Client: The target is an Asp23/Gls24 family envelope stress response protein from Entomoplasmatales.

Target sequence: MNTIDKSVIKVIKDAIVTVPGVVSFSNFNADSYDEIATNDINNAIEFTNTDNITRFRIHVIILSGVNIKDVIKEIQIRVKYELEKISKFTMKYMVDVVVDDLA

Starting nanobody, numbered sequentially like the target: DVQLVESGGGLVQAGGSLRLSCAASGFTFSNYAMYWGRQAPGKGREWVSGISTKTDFTAYASSVKGRFTISRDNAKNTLYLQMNNLKPEDTALYYCARYDLLNGGRELYWGQGTQVTVSS

Structure prediction before any mutation:
């Protein structure tokens, strides 16, 4: 999924910067574990479409020592809300968060 | 130009309290999660606390949880850290910071820091 709409990418990025605890995006296609941190968000987001639902899976690296479940939940809530808001709540989104490493 | 200026540090006896401030300018403060970090002599940098844009989510390092309280005033572009029950191991240079995820979260904007020294 290398060609996600730029406006969607911006919404996801802008939502995640509001959540303390996220250090970096994570490249889910990296060949080695040492190379997963990325500033290219296209390498950190998977998406799938069904008839009525778009699902995003967002790969992140999180600060060591934070409450991981709380950070994940906050990302999910904020990203889903902001995506649905730009569609004026005519589209449904599901947001998954994968923590690939702690920093 | 992003600018973060910390203040409120000083010398305090163990068990005492301090309140740190961080004045922010050069960006839309209310759009960013903000953090406090610290660096003790001879040690690497350690994150301390973080706060969401609307204060509805806060995070703390386990060593300070229950003793430190992060807050912000978006109208004044100011971040705060209330530090209670201070211990000698809290002695450090304290920074406020903003992460930039576009650079892999590494090179952030941060201030010069304010020194906190806790004597026994």
């Amino acid at each position: 999924m290398n060609t996600i709409d730029k406006s969607v990418i911006k919404v996801i990025k802008d939502a995640i910067v509001t959540v303390p605890g996220v250090v970096s995006f994570s490249n889910f296609n990296a060949d080695s574990y040492d190379e997963i941190a990325t500033n290219d968000i296209n390498n950190a987001i998977e998406f799938t479409n069904t008839d009525n639902i778009t699902r995003f899976r967002i790969h992140v690296i999180i600060l060591s020592g934070v409450n991981i479940k709380d950070v994940i939940k906050e990302i999910q809530i904020r990203v889903k809300y902001e995506l649905e808001k730009i569609s004026k709540f005519t589209m449904k989104y599901m947001v998954d968060v994968v923590v690939d490493d702690l920093a | 130009d992003v600018q973060l200026v910390e203040s409120g540090g000083g010398l305090v006896q163990a068990g005492g309290s301090l309140r740190l401030s961080c004045a922010a300018s050069g960006f839309t403060f209310s759009n960013y999660a903000m953090y406090w970090g610290r660096q003790a002599p001879g040690k690497g940098r350690e994150w301390v606390s973080g706060i969401s844009t609307k204060t509805d989510f806060t995070a703390y390092a386990s060593s300070v949880k229950g003793r430190f309280t992060i807050s912000r005033d978006n109208a004044k572009n100011t971040l705060y850290l209330q530090m209670n029950n201070l211990k000698p191991e809290d002695t450090a240079l304290y920074y406020c910071a903003r992460y930039d995820l576009l650079n892999g979260g590494r090179e952030l904007y941060w201030g010069q820091g304010t020194q906190v020294t806790v004597s026994s």

All structures and binding effects here are predictions, so experiments might show something different.

The first mutant changes binder Gly105 to Pro in CDR3. The starting design has no reliable placement, so the glycine's contacts are unknown. What is your verdict?

Consultant: Favourable; predicted binding goes up. Pro105 rests against target Ala37, Thr38 and Asn39. Proline restricts the backbone, which may steady the loop in a shape that suits this patch. This mutant becomes the working design.

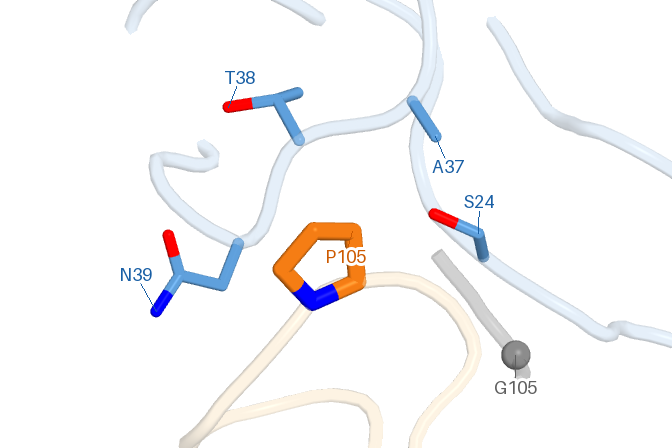
Binder Gly105 to Pro, with the old binder overlaid on the new pose, the old residue gray, the new orange, and target Ser24, Ala37, Thr38 and Asn39 blue. In every panel, a dashed line is a polar contact in that particular model; the description keeps to bonds found in a majority of the models.

Client: In CDR2, Phe57 lies against target Pro20, Asp70, Val71 and Glu74. Is Phe57 to Arg likely to reinforce the interaction?

Consultant: No, it is predicted to undermine it severely. The binder no longer docks convincingly. Despite the nearby acids, a flexible, charged side chain probably cannot replace the ring's packing against proline and valine.

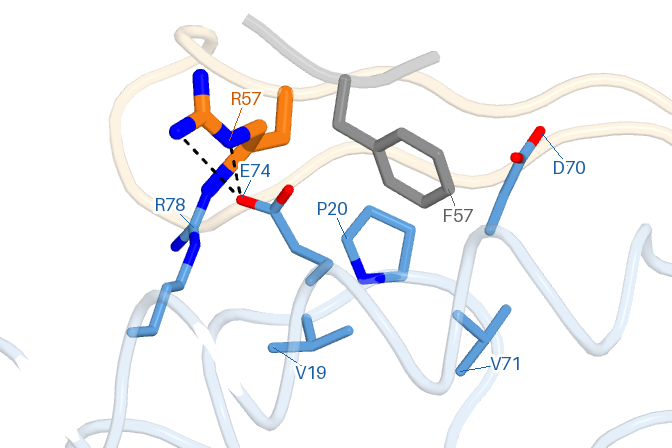
Binder Phe57 to Arg, with target Pro20, Asp70, Val71 and Glu74.

Client: Thr53 in CDR2 contacts target Thr18. Does Thr53 to Ser reduce the binder's hold?

Consultant: No, the predicted hold becomes much firmer. Ser53 keeps that contact and adds a backbone-to-backbone hydrogen bond with target Thr18. Removing a methyl group may let the two main chains approach more closely. The working design takes on Ser53.

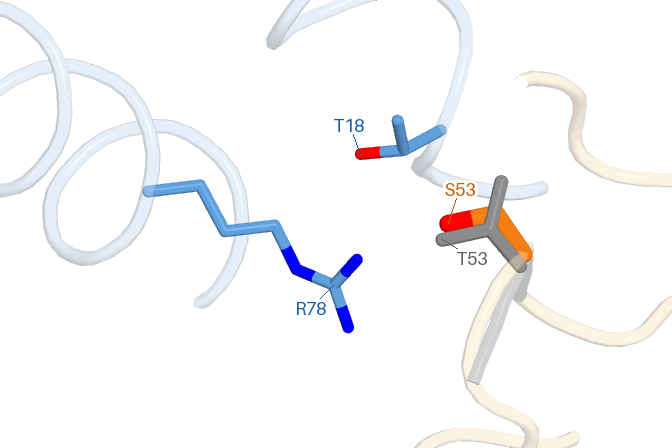
Binder Thr53 to Ser, with target Thr18 and Arg78.

Client: Tyr35 in CDR1 touches target Pro20 and Leu63 and hydrogen-bonds to the backbone of target Gly21. Is binding preserved with Tyr35 to Leu?

Consultant: No, predicted binding is greatly reduced, and no dependable pose remains. Leucine has neither the hydroxyl nor the flat ring, and either loss could matter.

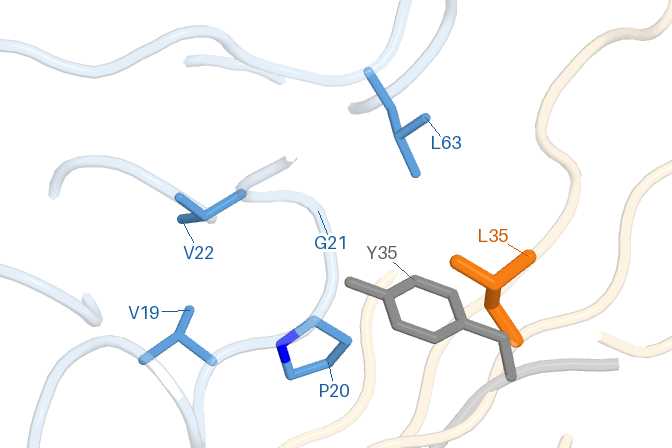
Binder Tyr35 to Leu, with target Pro20, Gly21 and Leu63.

Client: The backbone of Asn103 in CDR3 hydrogen-bonds to target Asn39. How would you judge Asn103 to His?

Consultant: Neutral; computed binding is about flat. His103 only grazes target Asn39, and binder Arg106 loses contact with target Val23. Neither change seems decisive, and the working design keeps Asn103.

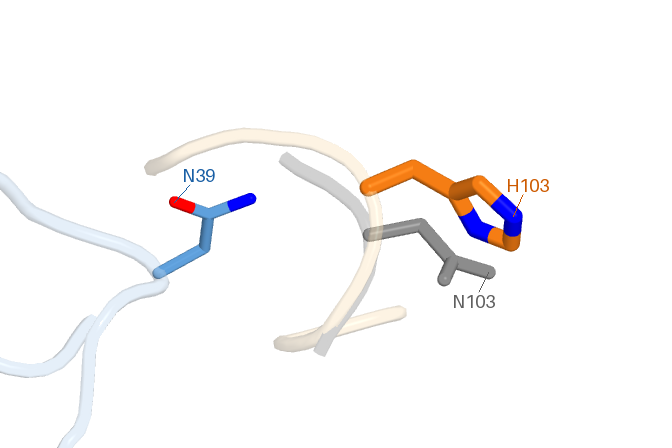
Binder Asn103 to His, with target Asn39.

Client: Gly50 in CDR2 just brushes target Pro20. Would Gly50 to Lys strengthen the interaction?

Consultant: No, it is expected to weaken it greatly. The binder has no settled placement, probably because a long, charged side chain cannot fit where glycine sits.

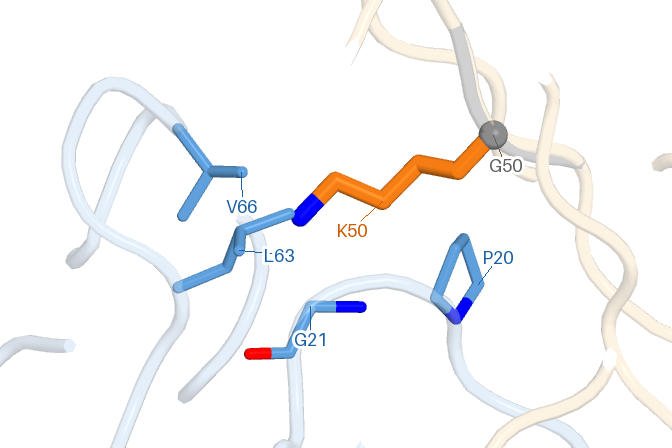
Binder Gly50 to Lys, overlaid on the earlier pose, with target Pro20, Gly21, Leu63 and Val66.

Client: Back at binder Phe57, beside target Pro20, Asp70, Val71 and Glu74, does Phe57 to Trp loosen the hold?

Consultant: Yes, the modelled hold is much reduced. Trp57 retains the other contacts but loses target Glu74. An aromatic ring alone is apparently insufficient, and the larger indole may sit awkwardly.

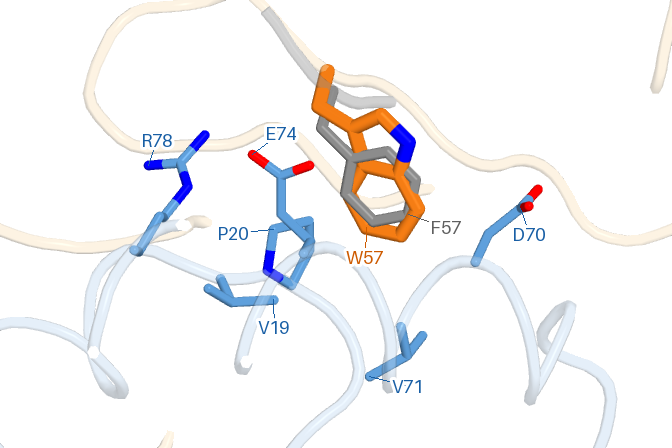
Binder Phe57 to Trp, with target Pro20, Asp70, Val71 and Glu74.

Client: Ser52 in CDR2 lightly touches target Thr18, Pro20 and Arg78. Does binding survive Ser52 to Ile?

Consultant: Predicted binding falls sharply, leaving no trustworthy pose. Light contact need not mean spare room: branched isoleucine probably crowds this spot.

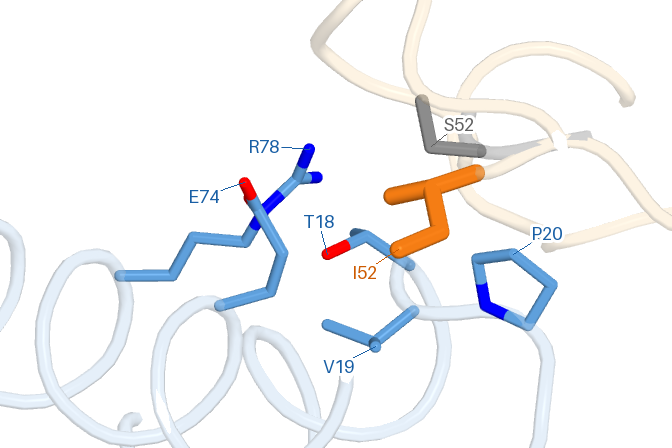
Binder Ser52 to Ile, overlaid on the earlier pose, with target Thr18, Pro20 and Arg78.

Client: Binder Pro105 currently sits against target Ala37 and Thr38. What is the verdict on Pro105 to Met?

Consultant: Strongly unfavourable; computed binding drops, and the docking becomes uncertain. Methionine is also nonpolar, so proline's value probably lies in its compact shape and backbone restraint.

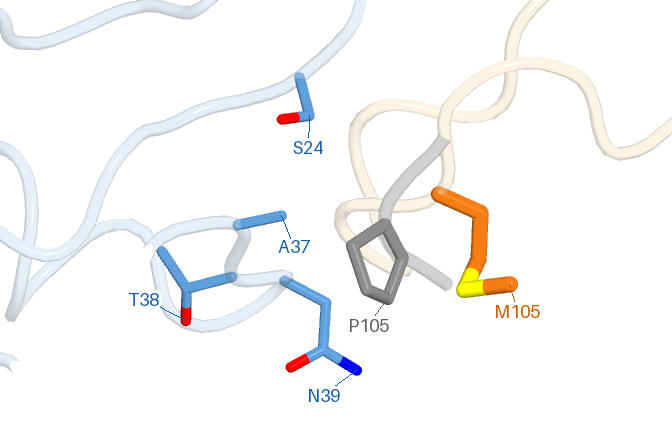
Binder Pro105 to Met, with target Ala37, Thr38 and Asn39.

Client: Leu102 in CDR3 leans on target Lys13, and its backbone hydrogen-bonds to target Asn39. Is Leu102 to Lys likely to reinforce binding?

Consultant: No, the prediction is far weaker binding. Lys102 makes no lasting contact with the target. The mutation gives up nonpolar packing and puts a positive charge near target Lys13, which may repel it.

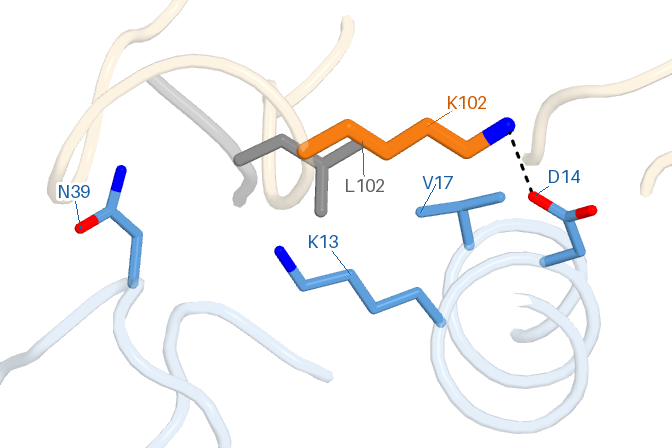
Binder Leu102 to Lys, with target Lys13, Asp14, Val17 and Asn39.

Client: Arg106 in CDR3 rests on target Val23 and Ala37. Does Arg106 to Leu reduce the hold?

Consultant: No, the predicted hold is essentially unaffected. Leu106 keeps both contacts, reaches target Ser24 and forms a main-chain hydrogen bond with target Val23. Leucine can plausibly stand in for arginine's hydrocarbon stem. Arg106 stays in the working design.

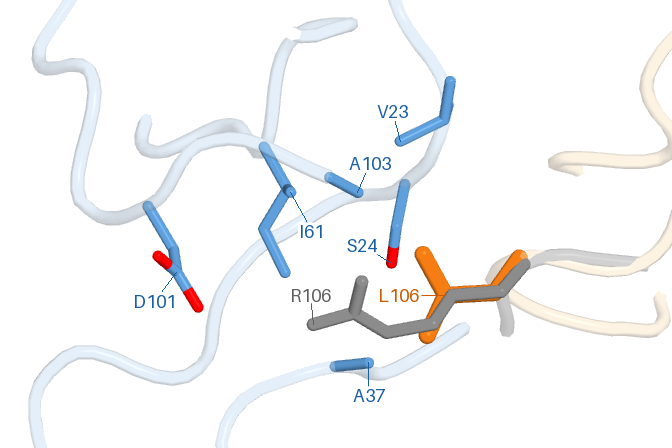
Binder Arg106 to Leu, with target Val23, Ser24 and Ala37.

Client: Is binding preserved with binder Phe57 to His, replacing the ring that meets target Pro20, Asp70, Val71 and Glu74?

Consultant: No, modelled binding is reduced. His57 touches and hydrogen-bonds to target Glu74 but loses the other partners. Binder Tyr99 gains contact with target Leu63, while binder Leu102 loses its bond to target Asn39. The new polar bond seems a poor exchange for phenylalanine's broader packing.

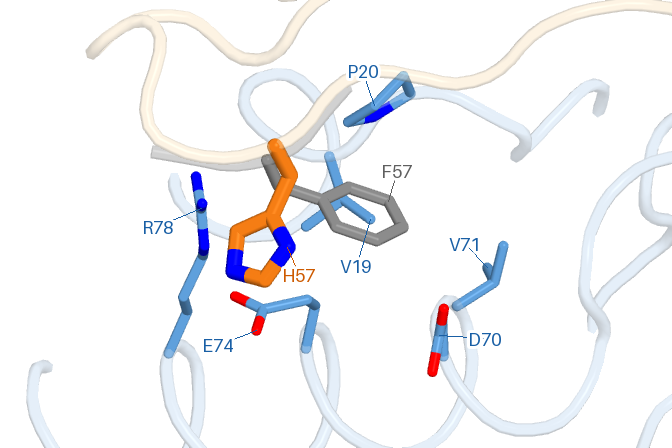
Binder Phe57 to His, with target Pro20, Asp70, Val71 and Glu74.

Client: Gly104 in CDR3 skims target Asn39. How do you rate Gly104 to Val?

Consultant: Favourable; predicted binding rises, although Val104 has no consistent target contact. Binder Leu101 gains packing against target Ile16, binder Leu102 reaches target Val17, and binder Arg106 forms a salt bridge with target Glu35. Leu102 gives up its backbone bond to target Asn39. Valine may act indirectly, by limiting the shapes the loop can adopt. It joins the working design.

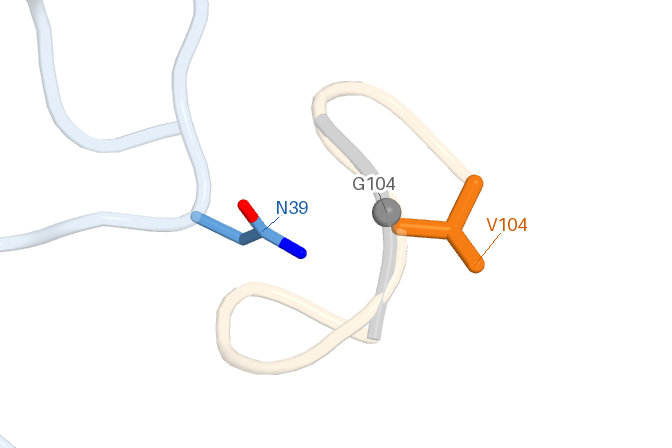
Binder Gly104 to Val, with target Asn39.

Client: Tyr99 in CDR3 contacts target Val23. Should Tyr99 to Met reinforce the interaction?

Consultant: No, it is predicted to undermine it badly. Met99 touches target Val23 and Leu63, while binder Arg106 loses its salt bridge to target Glu35. These contacts do not readily explain so large a drop.

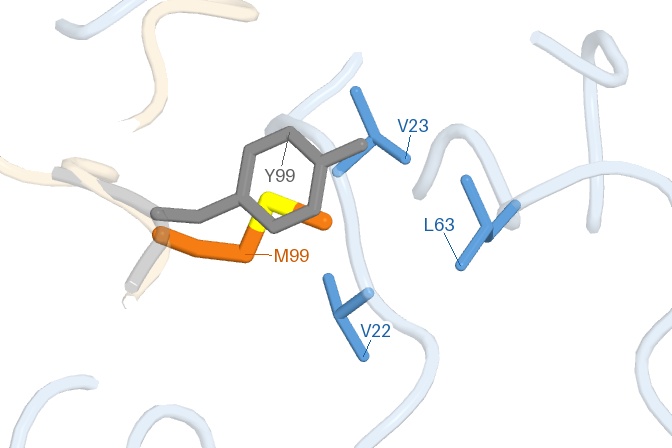
Binder Tyr99 to Met, with target Val22, Val23 and Leu63.

Client: Binder Ser52 still only grazes target Thr18, Pro20 and Arg78. Does Ser52 to Gly weaken the hold?

Consultant: Yes, the expected hold is reduced. Gly52 brushes target Thr18 and Pro20. Binder Lys54 gains contact with target Thr18 and Arg78, and binder Arg106 gains a backbone bond with target Val23. However, binder Asp56 loses its salt bridge to target Arg78, and binder Leu101 and Leu102 lose target Ile16 and Val17, respectively. Serine may be small enough to fit while keeping the loop better ordered than glycine does.

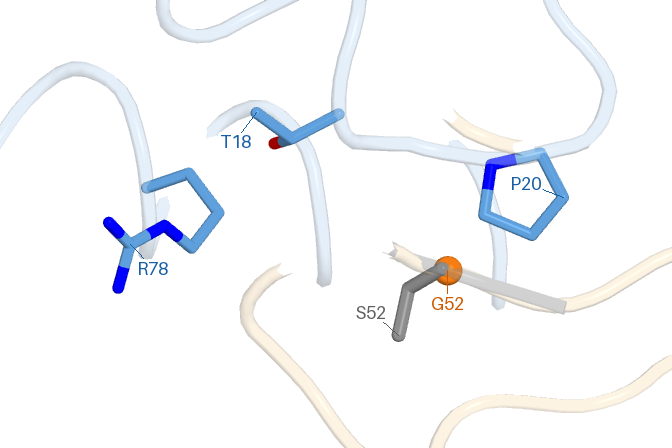
Binder Ser52 to Gly, with target Thr18, Pro20 and Arg78.

Client: Binder Arg106 now touches target Val23 and Ala37 and pairs with target Glu35. Is binding preserved with Arg106 to Lys?

Consultant: Yes, essentially preserved in the prediction. Lys106 trades those interactions for a backbone hydrogen bond with target Val23 and packing against target Ile61, suggesting that the salt bridge is replaceable. The working design is unchanged.

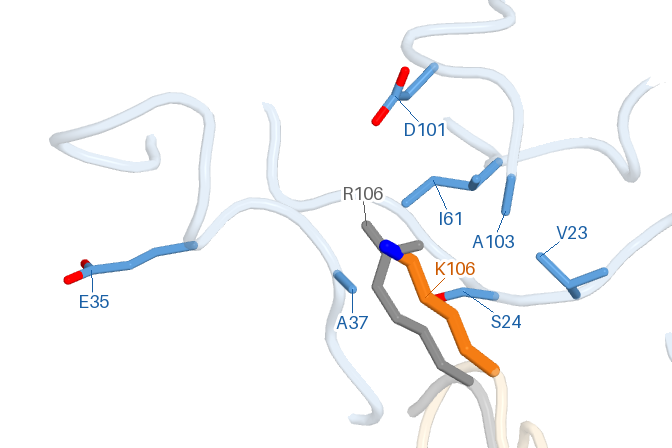
Binder Arg106 to Lys, with target Val23, Glu35, Ala37 and Ile61.

Client: With binder Tyr99 against target Val23, what verdict does Tyr99 to Thr get?

Consultant: Neutral; predicted binding is about level. Thr99 contacts target Val17 instead. Binder Leu101 exchanges target Val17 and Ser24 for Phe25. Binder Arg106 swaps its packing against target Val23 for a backbone bond there and reaches target Ile61. This rearrangement may compensate for the missing ring. The working design retains Tyr99.

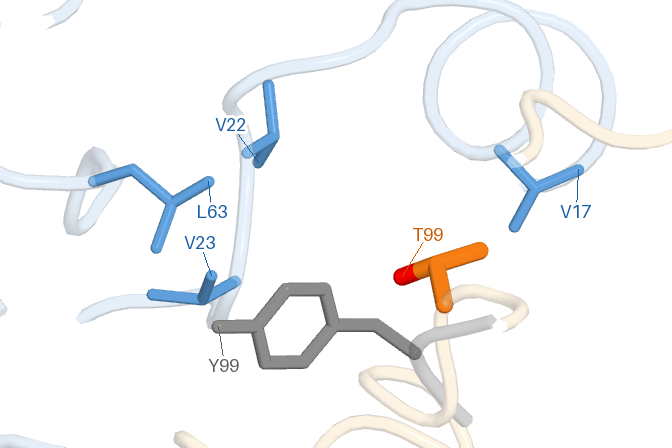
Binder Tyr99 to Thr, with target Val17, Val22, Val23 and Leu63.

Client: Is binder Arg106 to Trp likely to reinforce the interaction, given arginine's contacts with target Val23, Ala37 and Glu35?

Consultant: No, computed binding is far weaker. Trp106 touches target Val23 and Ser24, but binder Pro105 loses target Ala37 and Thr38, and binder Leu101 loses target Ile16. Since leucine and lysine manage without the salt bridge, the likelier cause is a bulky ring displacing the loop.

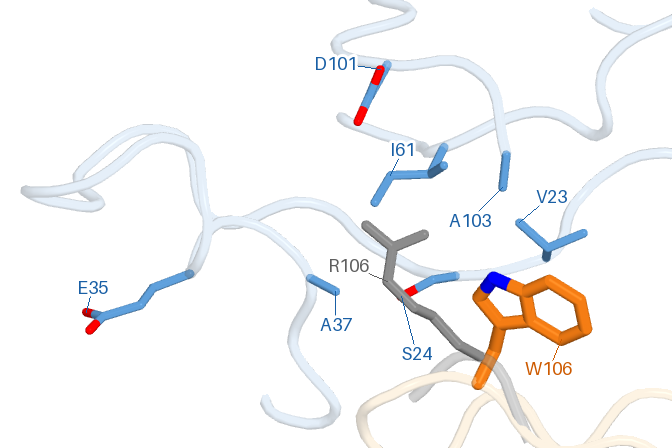
Binder Arg106 to Trp, with target Val23, Ser24, Glu35 and Ala37.

Client: Which design comes out best overall?

Consultant: The one combining Thr53 to Ser, Gly104 to Val and Gly105 to Pro. It is predicted to bind far better than the start, with a confidently modelled interface.

Final sequence: DVQLVESGGGLVQAGGSLRLSCAASGFTFSNYAMYWGRQAPGKGREWVSGISSKTDFTAYASSVKGRFTISRDNAKNTLYLQMNNLKPEDTALYYCARYDLLNVPRELYWGQGTQVTVSS

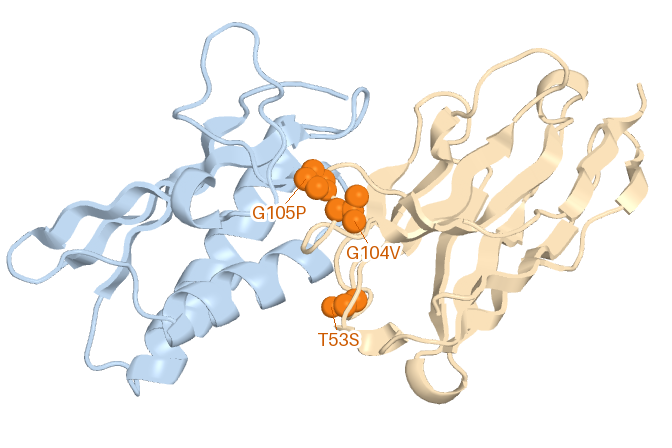
The whole final complex, with the target pale blue, the binder pale orange and the side chains that differ from the start as orange spheres.

Client: What does this target want from a binder?

Consultant: The predictions favor close nonpolar packing along target Ile16 to Ser24, supported by hydrogen bonds to the target's backbone from binder Ala33, Tyr35 and Ser53. Around target Pro20, they favor tyrosine at binder position 35 and phenylalanine at 57, with small residues nearby: glycine at 50 and serine at 52 and 53. Binder Trp47 covers target Leu63, Gly65 and Val66, and binder Asp56 pairs with target Arg78, though no mutant tests either.

In CDR3, binder Leu101, also untested, and Leu102 supply nonpolar contacts, while Val104 and Pro105 probably hold the loop's shape. Binder position 106 accepts arginine, leucine or lysine, 103 accepts asparagine or histidine, and 99 accepts tyrosine or threonine but not methionine.

On the binder, the predictions argue against bulk at 50 and 52, glycine at 52, leucine at 35, lysine at 102, flexible residues at 105, tryptophan at 106, and arginine, tryptophan or histidine at 57.